# Editing a minibinder against a pyridoxamine 5'-phosphate oxidase domain protein

The target is a bacterial pyridoxamine 5'-phosphate oxidase N-terminal domain-containing protein.

Target sequence: MSNSQAIQAIENVLVTSKVGVLSTAYNNKPNSRYMVFYNDGLTLYTKTNIHSAKVKEIKDNPAAYVLLGYNDTTNRSFVEMEATIEIVTEQEVIDWLWETQDKSFFSSKEDPELCVLRVVPQSIKLMNDKSLDTPIKIDL

Starting binder sequence: SNESREERLLRLAEENLARARALMHAMQRESDDPPRSEIERRLRELFPDNEELVGHFADWIEGFFALF

A model of the two together, with the target as the first chain:
Amino acid sequence: MSNSQAIQAIENVLVTSKVGVLSTAYNNKPNSRYMVFYNDGLTLYTKTNIHSAKVKEIKDNPAAYVLLGYNDTTNRSFVEMEATIEIVTEQEVIDWLWETQDKSFFSSKEDPELCVLRVVPQSIKLMNDKSLDTPIKIDL
Amino acid sequence: SNESREERLLRLAEENLARARALMHAMQRESDDPPRSEIERRLRELFPDNEELVGHFADWIEGFFALF
């Protein structure tokens, strides 16, 4: 079994699953919440308010973890992702994310409250795949 | 004047959304986890005598805090 099959299966989970858990850490304490994710390959993107506690936590410690998938009893595949988080400054990424989702929460893509986050995977574990012998871990 | 009834209703809806959005972001600066009762209390101050609108925006703001 090749890495390309595992990567394709991981990407399928990322494409078909939008709501997942983002875990962050502050002062050696974990904190988690649901977020809406959008993928570009294996990289995830999400948005939030720049003044939120999660952004303050990420600026202090960019280490993060994502749990995404397990959509229902007929599609139980999911990913466990160790990651670092970056605040996006590239306008092309902000524009892309703005065009792909609900625009009601922010007044425009220039809204000063808007913070776009990049979730950069360090490793991804694929779980409960229908075809592949999971778990499979990909180090990046 | 030139504004149709439909255009006037859209403009009012956009104004209400903008006010609710401003409240939503102001609330996030105060807390990541406001209870629904506090969201509704703040919305009633903003939209007195309109419980349908309060309910609608409370759902929307709650969704924001749940996922953003």

All structures and outcomes here come from computational modelling and scoring of the interface, not from experiments.

## The binder's helices and the target's loops

Trial 1. Binder Glu51, in helix 3, has no lasting contact with the target. What does p.Glu51Pro do to predicted binding?

Result: Predicted binding is essentially unchanged, and the starting design remains the incumbent, the best design so far. Pro51 also stays clear of the target. Proline can disrupt a helix, but this position appears to tolerate it.

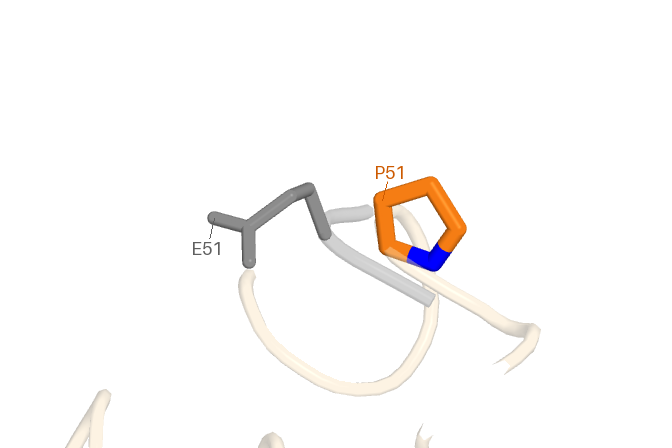
The binder edit p.Glu51Pro, with the old side chain gray and the new one orange; target residues, blue in close-ups, are too distant to appear. In every panel, a dashed line is a polar contact in that particular model; the text follows the consensus of the predictions, so the two can differ.

Trial 2. In binder helix 1, Arg21 hydrogen-bonds to the backbone of target Ser104 and lies against Phe105, Phe106 and Ser107. Binder Arg29 touches and hydrogen-bonds to target His51 and forms a salt bridge with Glu113. How does p.Arg21Lys together with p.Arg29Met fare?

Result: The pair is far inferior by the score, and the binder can no longer be placed reliably. Lysine keeps the charge but lacks arginine's broad hydrogen-bonding group, while methionine cannot form a salt bridge. Either edit or both could be responsible.

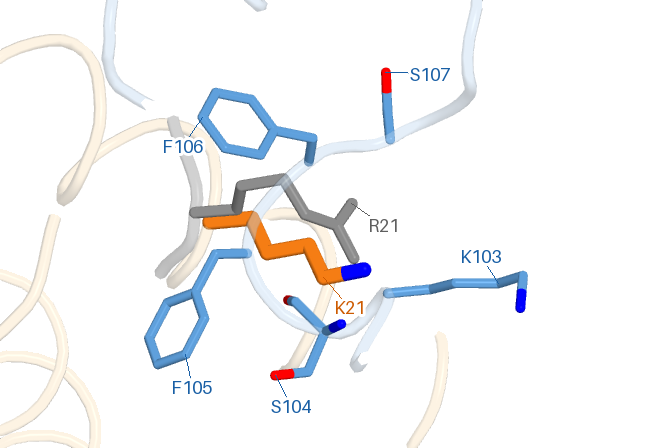
The binder edit p.Arg21Lys beside the target loop from Lys103 to Ser107.

Trial 3. Binder Phe64, in helix 3, rests against target Phe105 and Phe106. What follows from p.Phe64Glu?

Result: A large predicted loss follows, with no dependable model of the complex. The likely reason is that a charged carboxylate is costly to bury and a poor substitute for a ring beside two aromatic side chains.

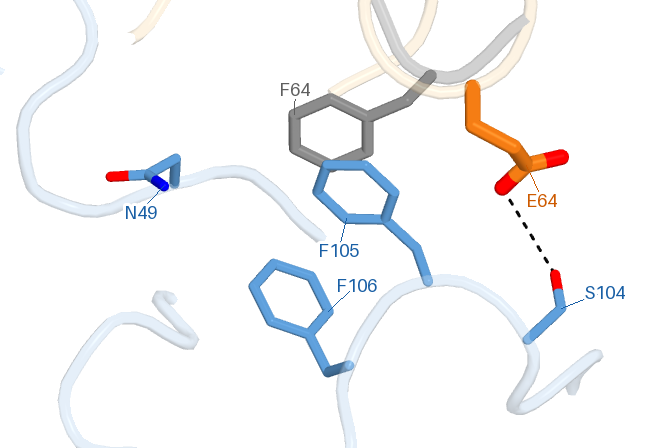
The binder edit p.Phe64Glu with target Asn49, Ser104, Phe105 and Phe106.

Trial 4. Binder Met24, in helix 1, touches target Phe105. Is p.Met24Arg expected to help or hurt?

Result: It is expected to hurt badly. The bound arrangement becomes uncertain, so no new contacts can be assigned. A positive charge probably suits the nonpolar surface of target Phe105 much less well than methionine does.

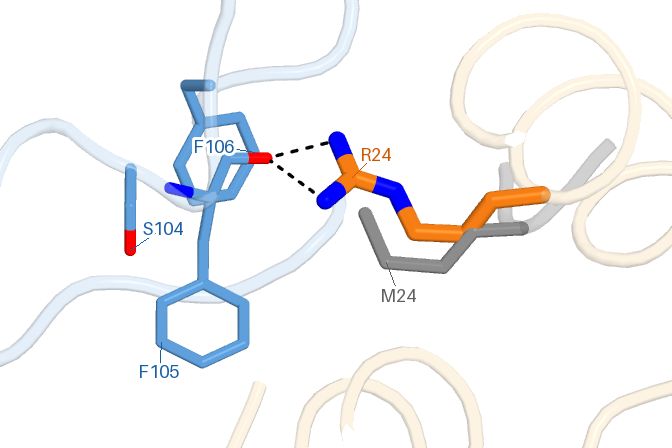
The binder edit p.Met24Arg near target Ser104, Phe105 and Phe106.

Trial 5. Binder Arg29 engages target His51 and pairs with the negative charge of target Glu113. How does p.Arg29Gln compare with the incumbent?

Result: Predicted binding is weaker, and the model gives no trustworthy placement. Glutamine can hydrogen-bond but is shorter and neutral, which suggests that reach, charge or both matter here.

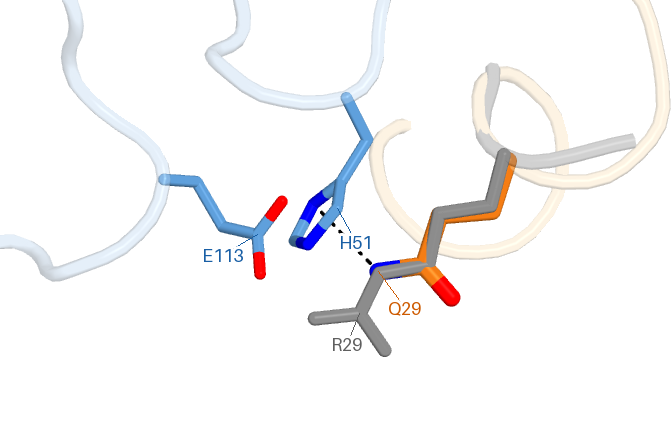
The binder edit p.Arg29Gln with target His51 and Glu113.

Trial 6. Binder His25, in helix 1, hydrogen-bonds to target Asn49 and the backbone of Phe105, and touches Phe106 and Glu113. What is the effect of p.His25Lys?

Result: The edit is predicted to impair binding severely, leaving the binder's position unresolved. Although lysine might seem a natural partner for target Glu113, its flexible chain probably cannot reproduce the packing and hydrogen-bond geometry of the compact ring.

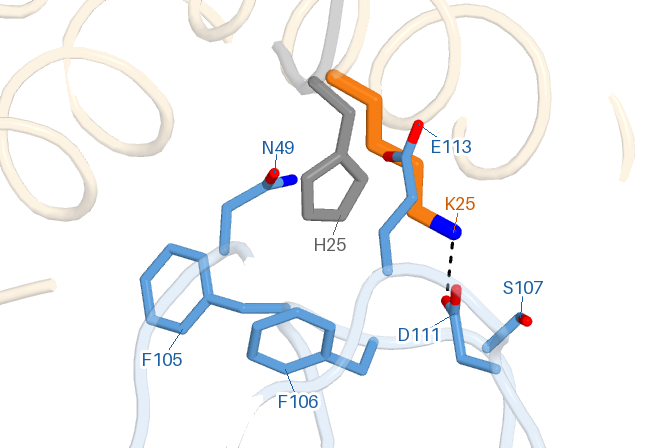
The binder edit p.His25Lys among target Asn49, Phe105, Phe106, Asp111 and Glu113.

Trial 7. The edit p.Met24Trp replaces the binder methionine next to target Phe105 with an aromatic residue. How does the design respond?

Result: It is inferior by the score, and its contacts are too uncertain to describe. Tryptophan may be too bulky. Taken with the arginine trial, this suggests that position 24 prefers a nonpolar side chain of moderate size. The starting design is still the incumbent.

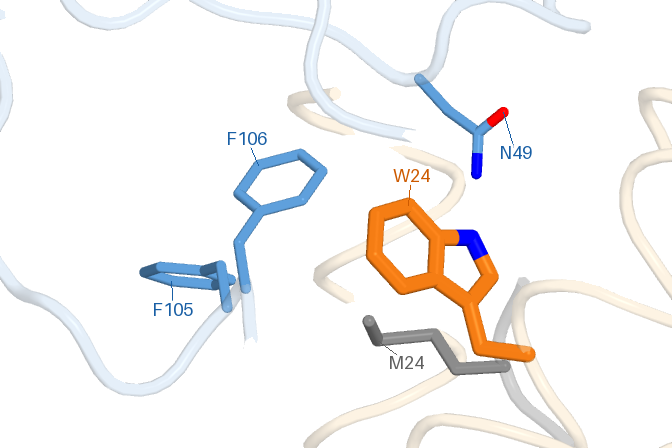
The binder edit p.Met24Trp near target Asn49, Phe105 and Phe106.

## The binder's C-terminus and helix 3

Trial 8. Phe68, the binder's terminal residue, lays its ring against target Lys47 and Phe105, while its backbone hydrogen-bonds to Thr48 and Lys54. What happens with p.Phe68Gly?

Result: The design is about level by the score, and the edit is not kept. Gly68 retains the backbone bonds without the ring contacts. Binder His25 switches its hydrogen bond from target Asn49 to Glu113, and binder Phe64 loses touch with target Phe106. The backbone apparently supplies much of what Phe68 contributes.

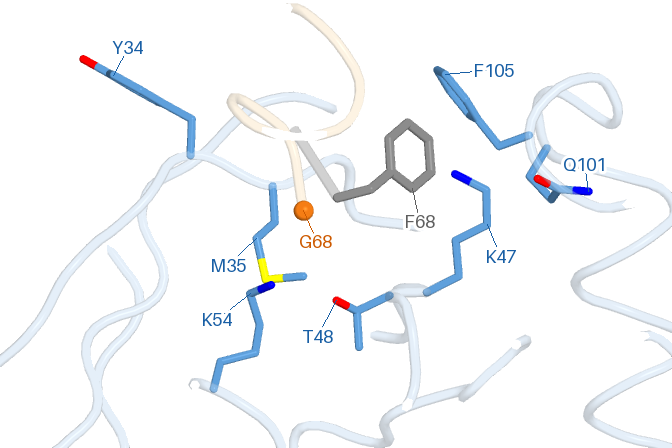
The binder edit p.Phe68Gly with target residues including Lys47, Thr48, Lys54 and Phe105.

Trial 9. At the same binder position, p.Phe68His exchanges the ring touching target Lys47 and Phe105 for a smaller, polar one. Which way, if any, does predicted binding move?

Result: Predicted binding is stronger, and this design becomes the incumbent. His68 preserves the packing and backbone bonds and adds a hydrogen bond to target Lys47. Binder Asp32 gives up packing against target Ala53 for a salt bridge with Lys54 and a hydrogen bond to that lysine's backbone. Binder Leu67 gains a backbone-to-backbone hydrogen bond with target Val36. A ring that can accept a hydrogen bond plausibly suits a neighboring lysine, though the other new bonds may contribute.

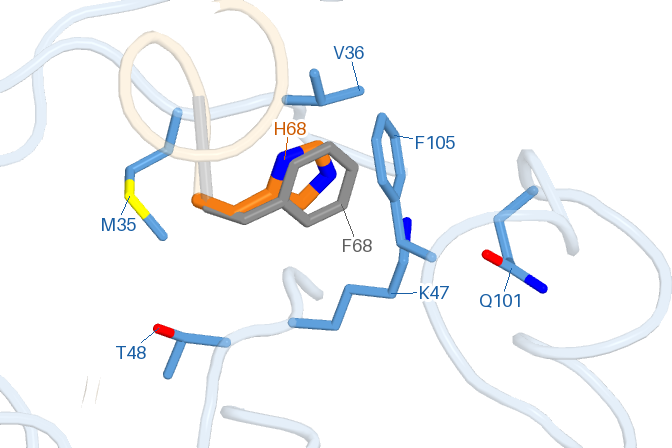
The binder edit p.Phe68His with target Val36, Lys47, Thr48 and Phe105.

Trial 10. Binder His56, in helix 3, makes no persistent contact with the target. Does p.His56Tyr alter the prediction?

Result: There is no clear predicted gain or loss, so the incumbent stands. Tyr56 does not engage the target either, which probably explains the indifference.

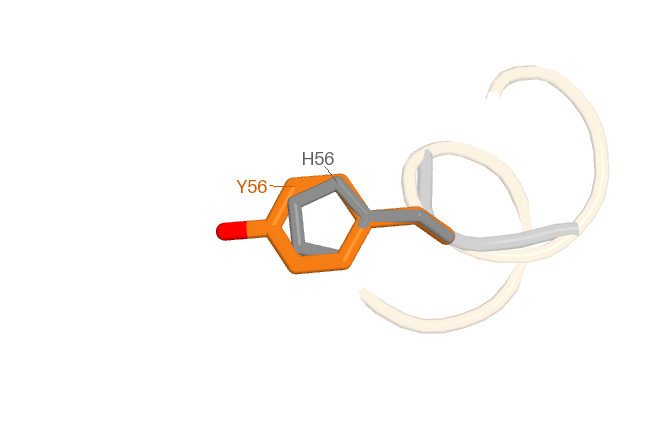
The binder edit p.His56Tyr, with no target residue near enough to draw.

Trial 11. Binder Leu67, in helix 3, sits against the target strand residues Val19, Tyr34 and Val36 and shares a backbone hydrogen bond with Val36. How does p.Leu67Met fare?

Result: Predicted binding is much weaker, and leucine stays. Met67 has the same partners and the same backbone bond, so the contacts do not explain the loss. Leucine's branched shape may simply fit this surface more closely.

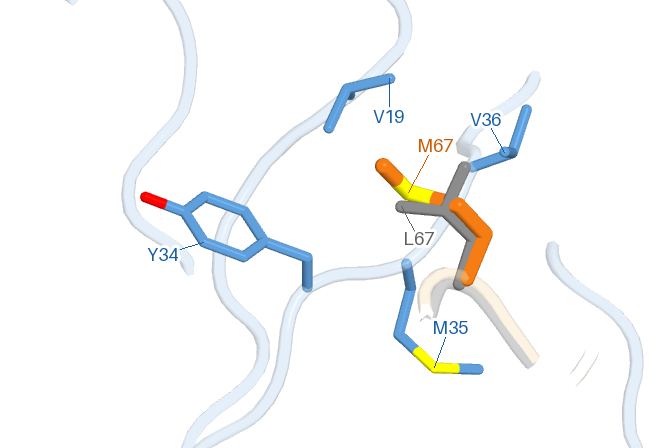
The binder edit p.Leu67Met against target Val19, Tyr34, Met35 and Val36.

## The target's Ser104 loop and Val36 strand

Trial 12. Binder Arg21 hydrogen-bonds to the backbone of target Ser104 and stretches along Phe105, Phe106 and Ser107. What does p.Arg21Gln do?

Result: It is predicted to impair binding and is dropped. Gln21 hydrogen-bonds to the backbones of target Ser104 and Ser107 and still touches both phenylalanines, but loses the packing against Ser107. Binder Asp32 also lets go of target Lys54 and settles against Ala53. Arginine's length and flat, charged tip may be worth more than the added hydrogen bond.

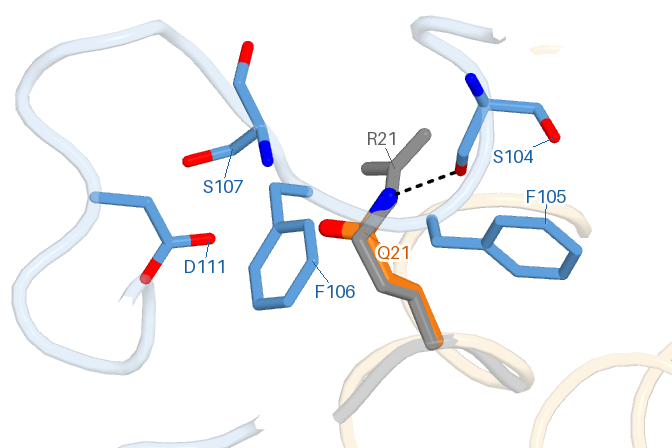
The binder edit p.Arg21Gln with target Ser104, Phe105, Phe106, Ser107 and Asp111.

Trial 13. Binder Met24 contacts target Phe105, whereas binder Asp59, in helix 3, has no regular target partner. What comes of combining p.Met24Leu and p.Asp59Gly?

Result: The combination is superior by the score, and both edits join His68 in the new incumbent. Leu24 only grazes target Phe105, and Gly59 has no lasting contact. Binder Phe64 now reaches target Asn49, binder His25 moves its hydrogen bond from target Asn49 to Glu113, and binder Asp32 trades its bonds with target Lys54 for packing against Ala53. Leucine fits the inferred preference for a moderate nonpolar side chain and may let its neighbors resettle, but neither edit can be credited alone.

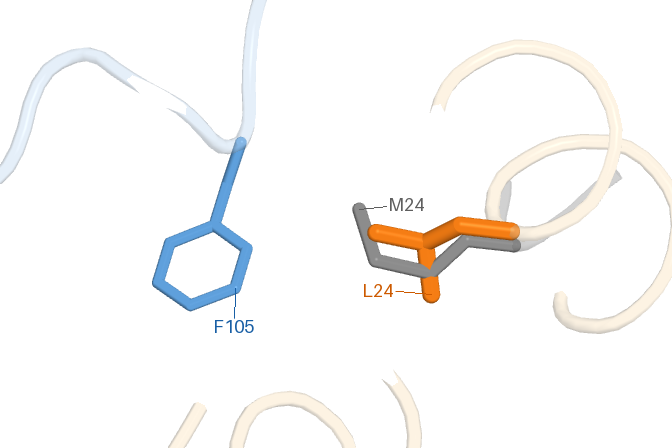
The binder edit p.Met24Leu beside target Phe105.

Trial 14. Binder Trp60, in helix 3, hydrogen-bonds to target Ser104 and leans on Ser104 and Phe105. Binder Leu67 now touches target Tyr34 and Val36, keeping its backbone bond to Val36. How do p.Trp60Phe and p.Leu67Tyr perform together?

Result: They bring a predicted loss and are not kept. Phe60 maintains the packing but, lacking tryptophan's ring NH, loses the hydrogen bond. Tyr67 keeps the backbone bond and target Tyr34, while its other packing shifts from Val36 to Val19. Binder His68 loses its hydrogen bond to target Lys47, and binder His25 switches from target Glu113 back to Asn49. The missing bonds or tyrosine's bulk could each account for the outcome.

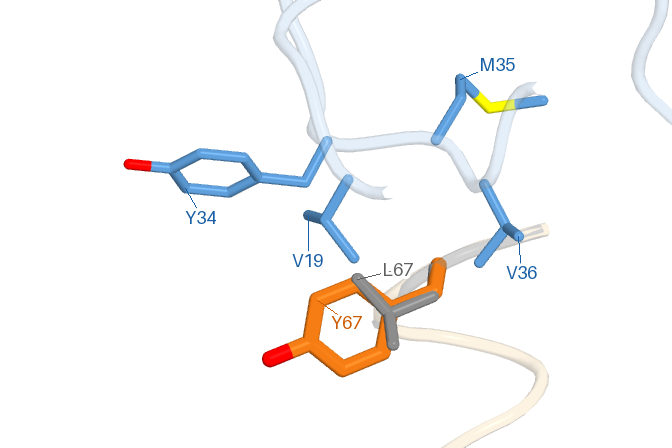
The binder edit p.Leu67Tyr with target Val19, Tyr34, Met35 and Val36.

Trial 15. Binder Leu67 meets target Tyr34 and Val36. Binder His68 hydrogen-bonds to target Lys47, touches Lys47 and Phe105, and holds Thr48 and Lys54 through its backbone. What is expected of p.Leu67Thr with p.His68Phe?

Result: The pair is expected to hurt greatly, so the incumbent is retained. Thr67 makes only glancing contact with target Tyr34, Met35 and Val36 and loses the backbone bond. Phe68 keeps its backbone bonds and touches target Val36, Lys47 and Phe105, but no longer hydrogen-bonds to Lys47. Threonine is probably too small and polar for this strand surface, although the trial also undoes an earlier predicted gain and cannot separate the two effects.

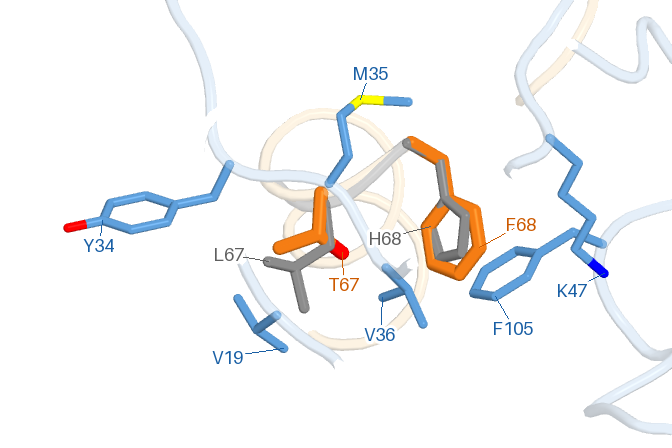
The binder edits p.Leu67Thr and p.His68Phe with target Val19, Tyr34, Val36, Lys47 and Phe105.

## Helix 1 and the surroundings of the interface

Trial 16. In the present incumbent, binder His25 hydrogen-bonds to target Glu113 and the backbone of Phe105, and lies against Phe106 and Glu113. How does p.His25Lys fare in this setting?

Result: It is inferior by the score, and histidine stays. Lys25 forms a salt bridge with target Asp111 and still touches Glu113, but loses the histidine's hydrogen bonds and its contact with Phe106. The new charge pair apparently cannot make up for the ring's fit.

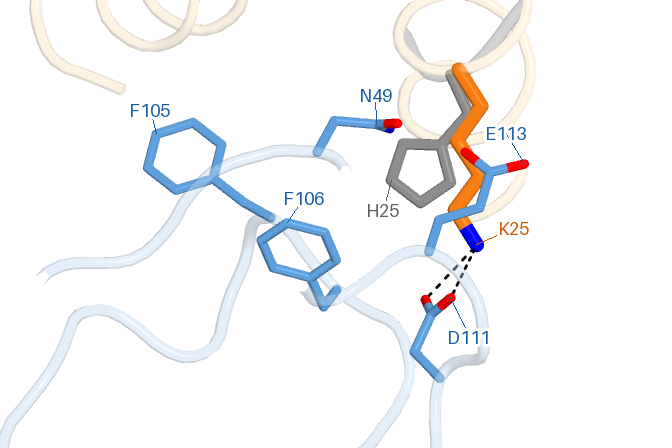
The binder edit p.His25Lys with target Asn49, Phe105, Phe106, Asp111 and Glu113.

Trial 17. Binder His56 still has no consistent partner on the target. What does p.His56Tyr do alongside binder Leu24 and Gly59?

Result: Predicted binding is about the same, and the edit is left out. Tyr56 remains off the interface. Binder His68 loses its hydrogen bond to target Lys47 without a clear penalty, a caution against giving that one bond too much weight.

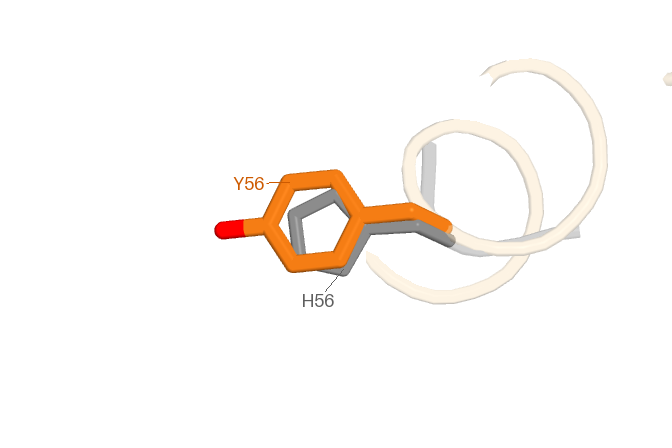
The binder edit p.His56Tyr, with the target too far away to be shown.

Trial 18. Binder Ala18, in helix 1, makes no sustained contact with the target. What is the effect of p.Ala18Pro?

Result: The edit is predicted to improve binding and enters the incumbent. Pro18 has no sustained contact either, so the contacts offer no explanation. Proline restricts the backbone and might adjust how helix 1 presents nearby residues, but that is conjecture.

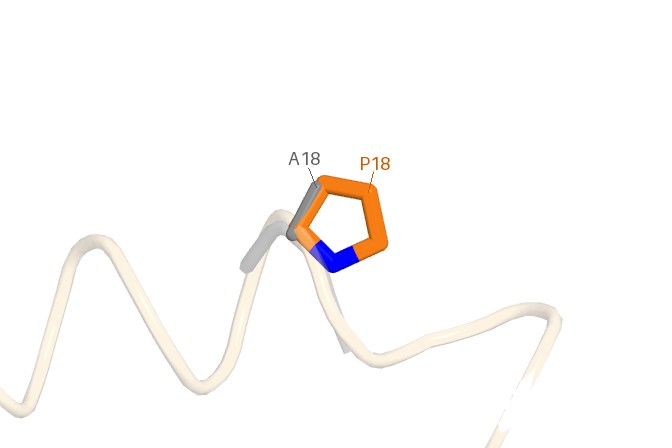
The binder edit p.Ala18Pro, with no target residue within drawing range.

## The interface as a whole

The best design carries p.Ala18Pro, p.Met24Leu, p.Asp59Gly and p.Phe68His. It is far superior to the start by the score, and its interface is modelled with confidence.

Final binder sequence: SNESREERLLRLAEENLPRARALLHAMQRESDDPPRSEIERRLRELFPDNEELVGHFAGWIEGFFALH

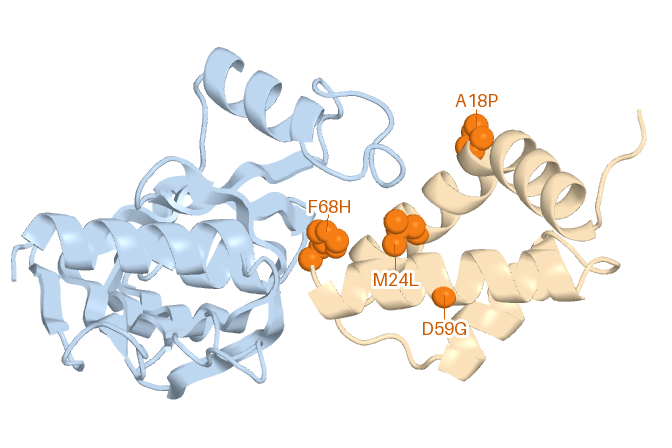
The final complex, with the target pale blue, the binder pale orange and the side chains that differ from the start as orange spheres.

The predictions favor a binder that surrounds the target loop from Ser104 to Ser107 with both packing and hydrogen bonds. On the binder, this means arginine at 21, histidine at 25, an aromatic ring at 64 and a moderate nonpolar side chain at 24. Tryptophan at 60 also seems preferred, though it is replaced only alongside another edit. Binder Leu17 adds a contact with target Ser104.

Near target His51 and Glu113, the predictions favor a long, positive arginine at binder position 29. Binder Gln28 and Asp32 cover target Asn49, Ser52 and Ala53, but their alternatives are untested. At the target's strands, the favored binder residues are leucine at 67, against Tyr34 and Val36, and histidine at 68, beside Lys47, both with backbones free to hydrogen-bond. Away from direct contact, proline is favored at binder position 18, glycine at 59 is supported only together with Leu24, and the edits at 51 and 56 make little difference.

The predictions argue against glutamate at binder position 64, arginine or tryptophan at 24, glutamine in place of the arginine at 21 or 29, lysine at 25, and replacing Leu67, even with a residue as similar as methionine.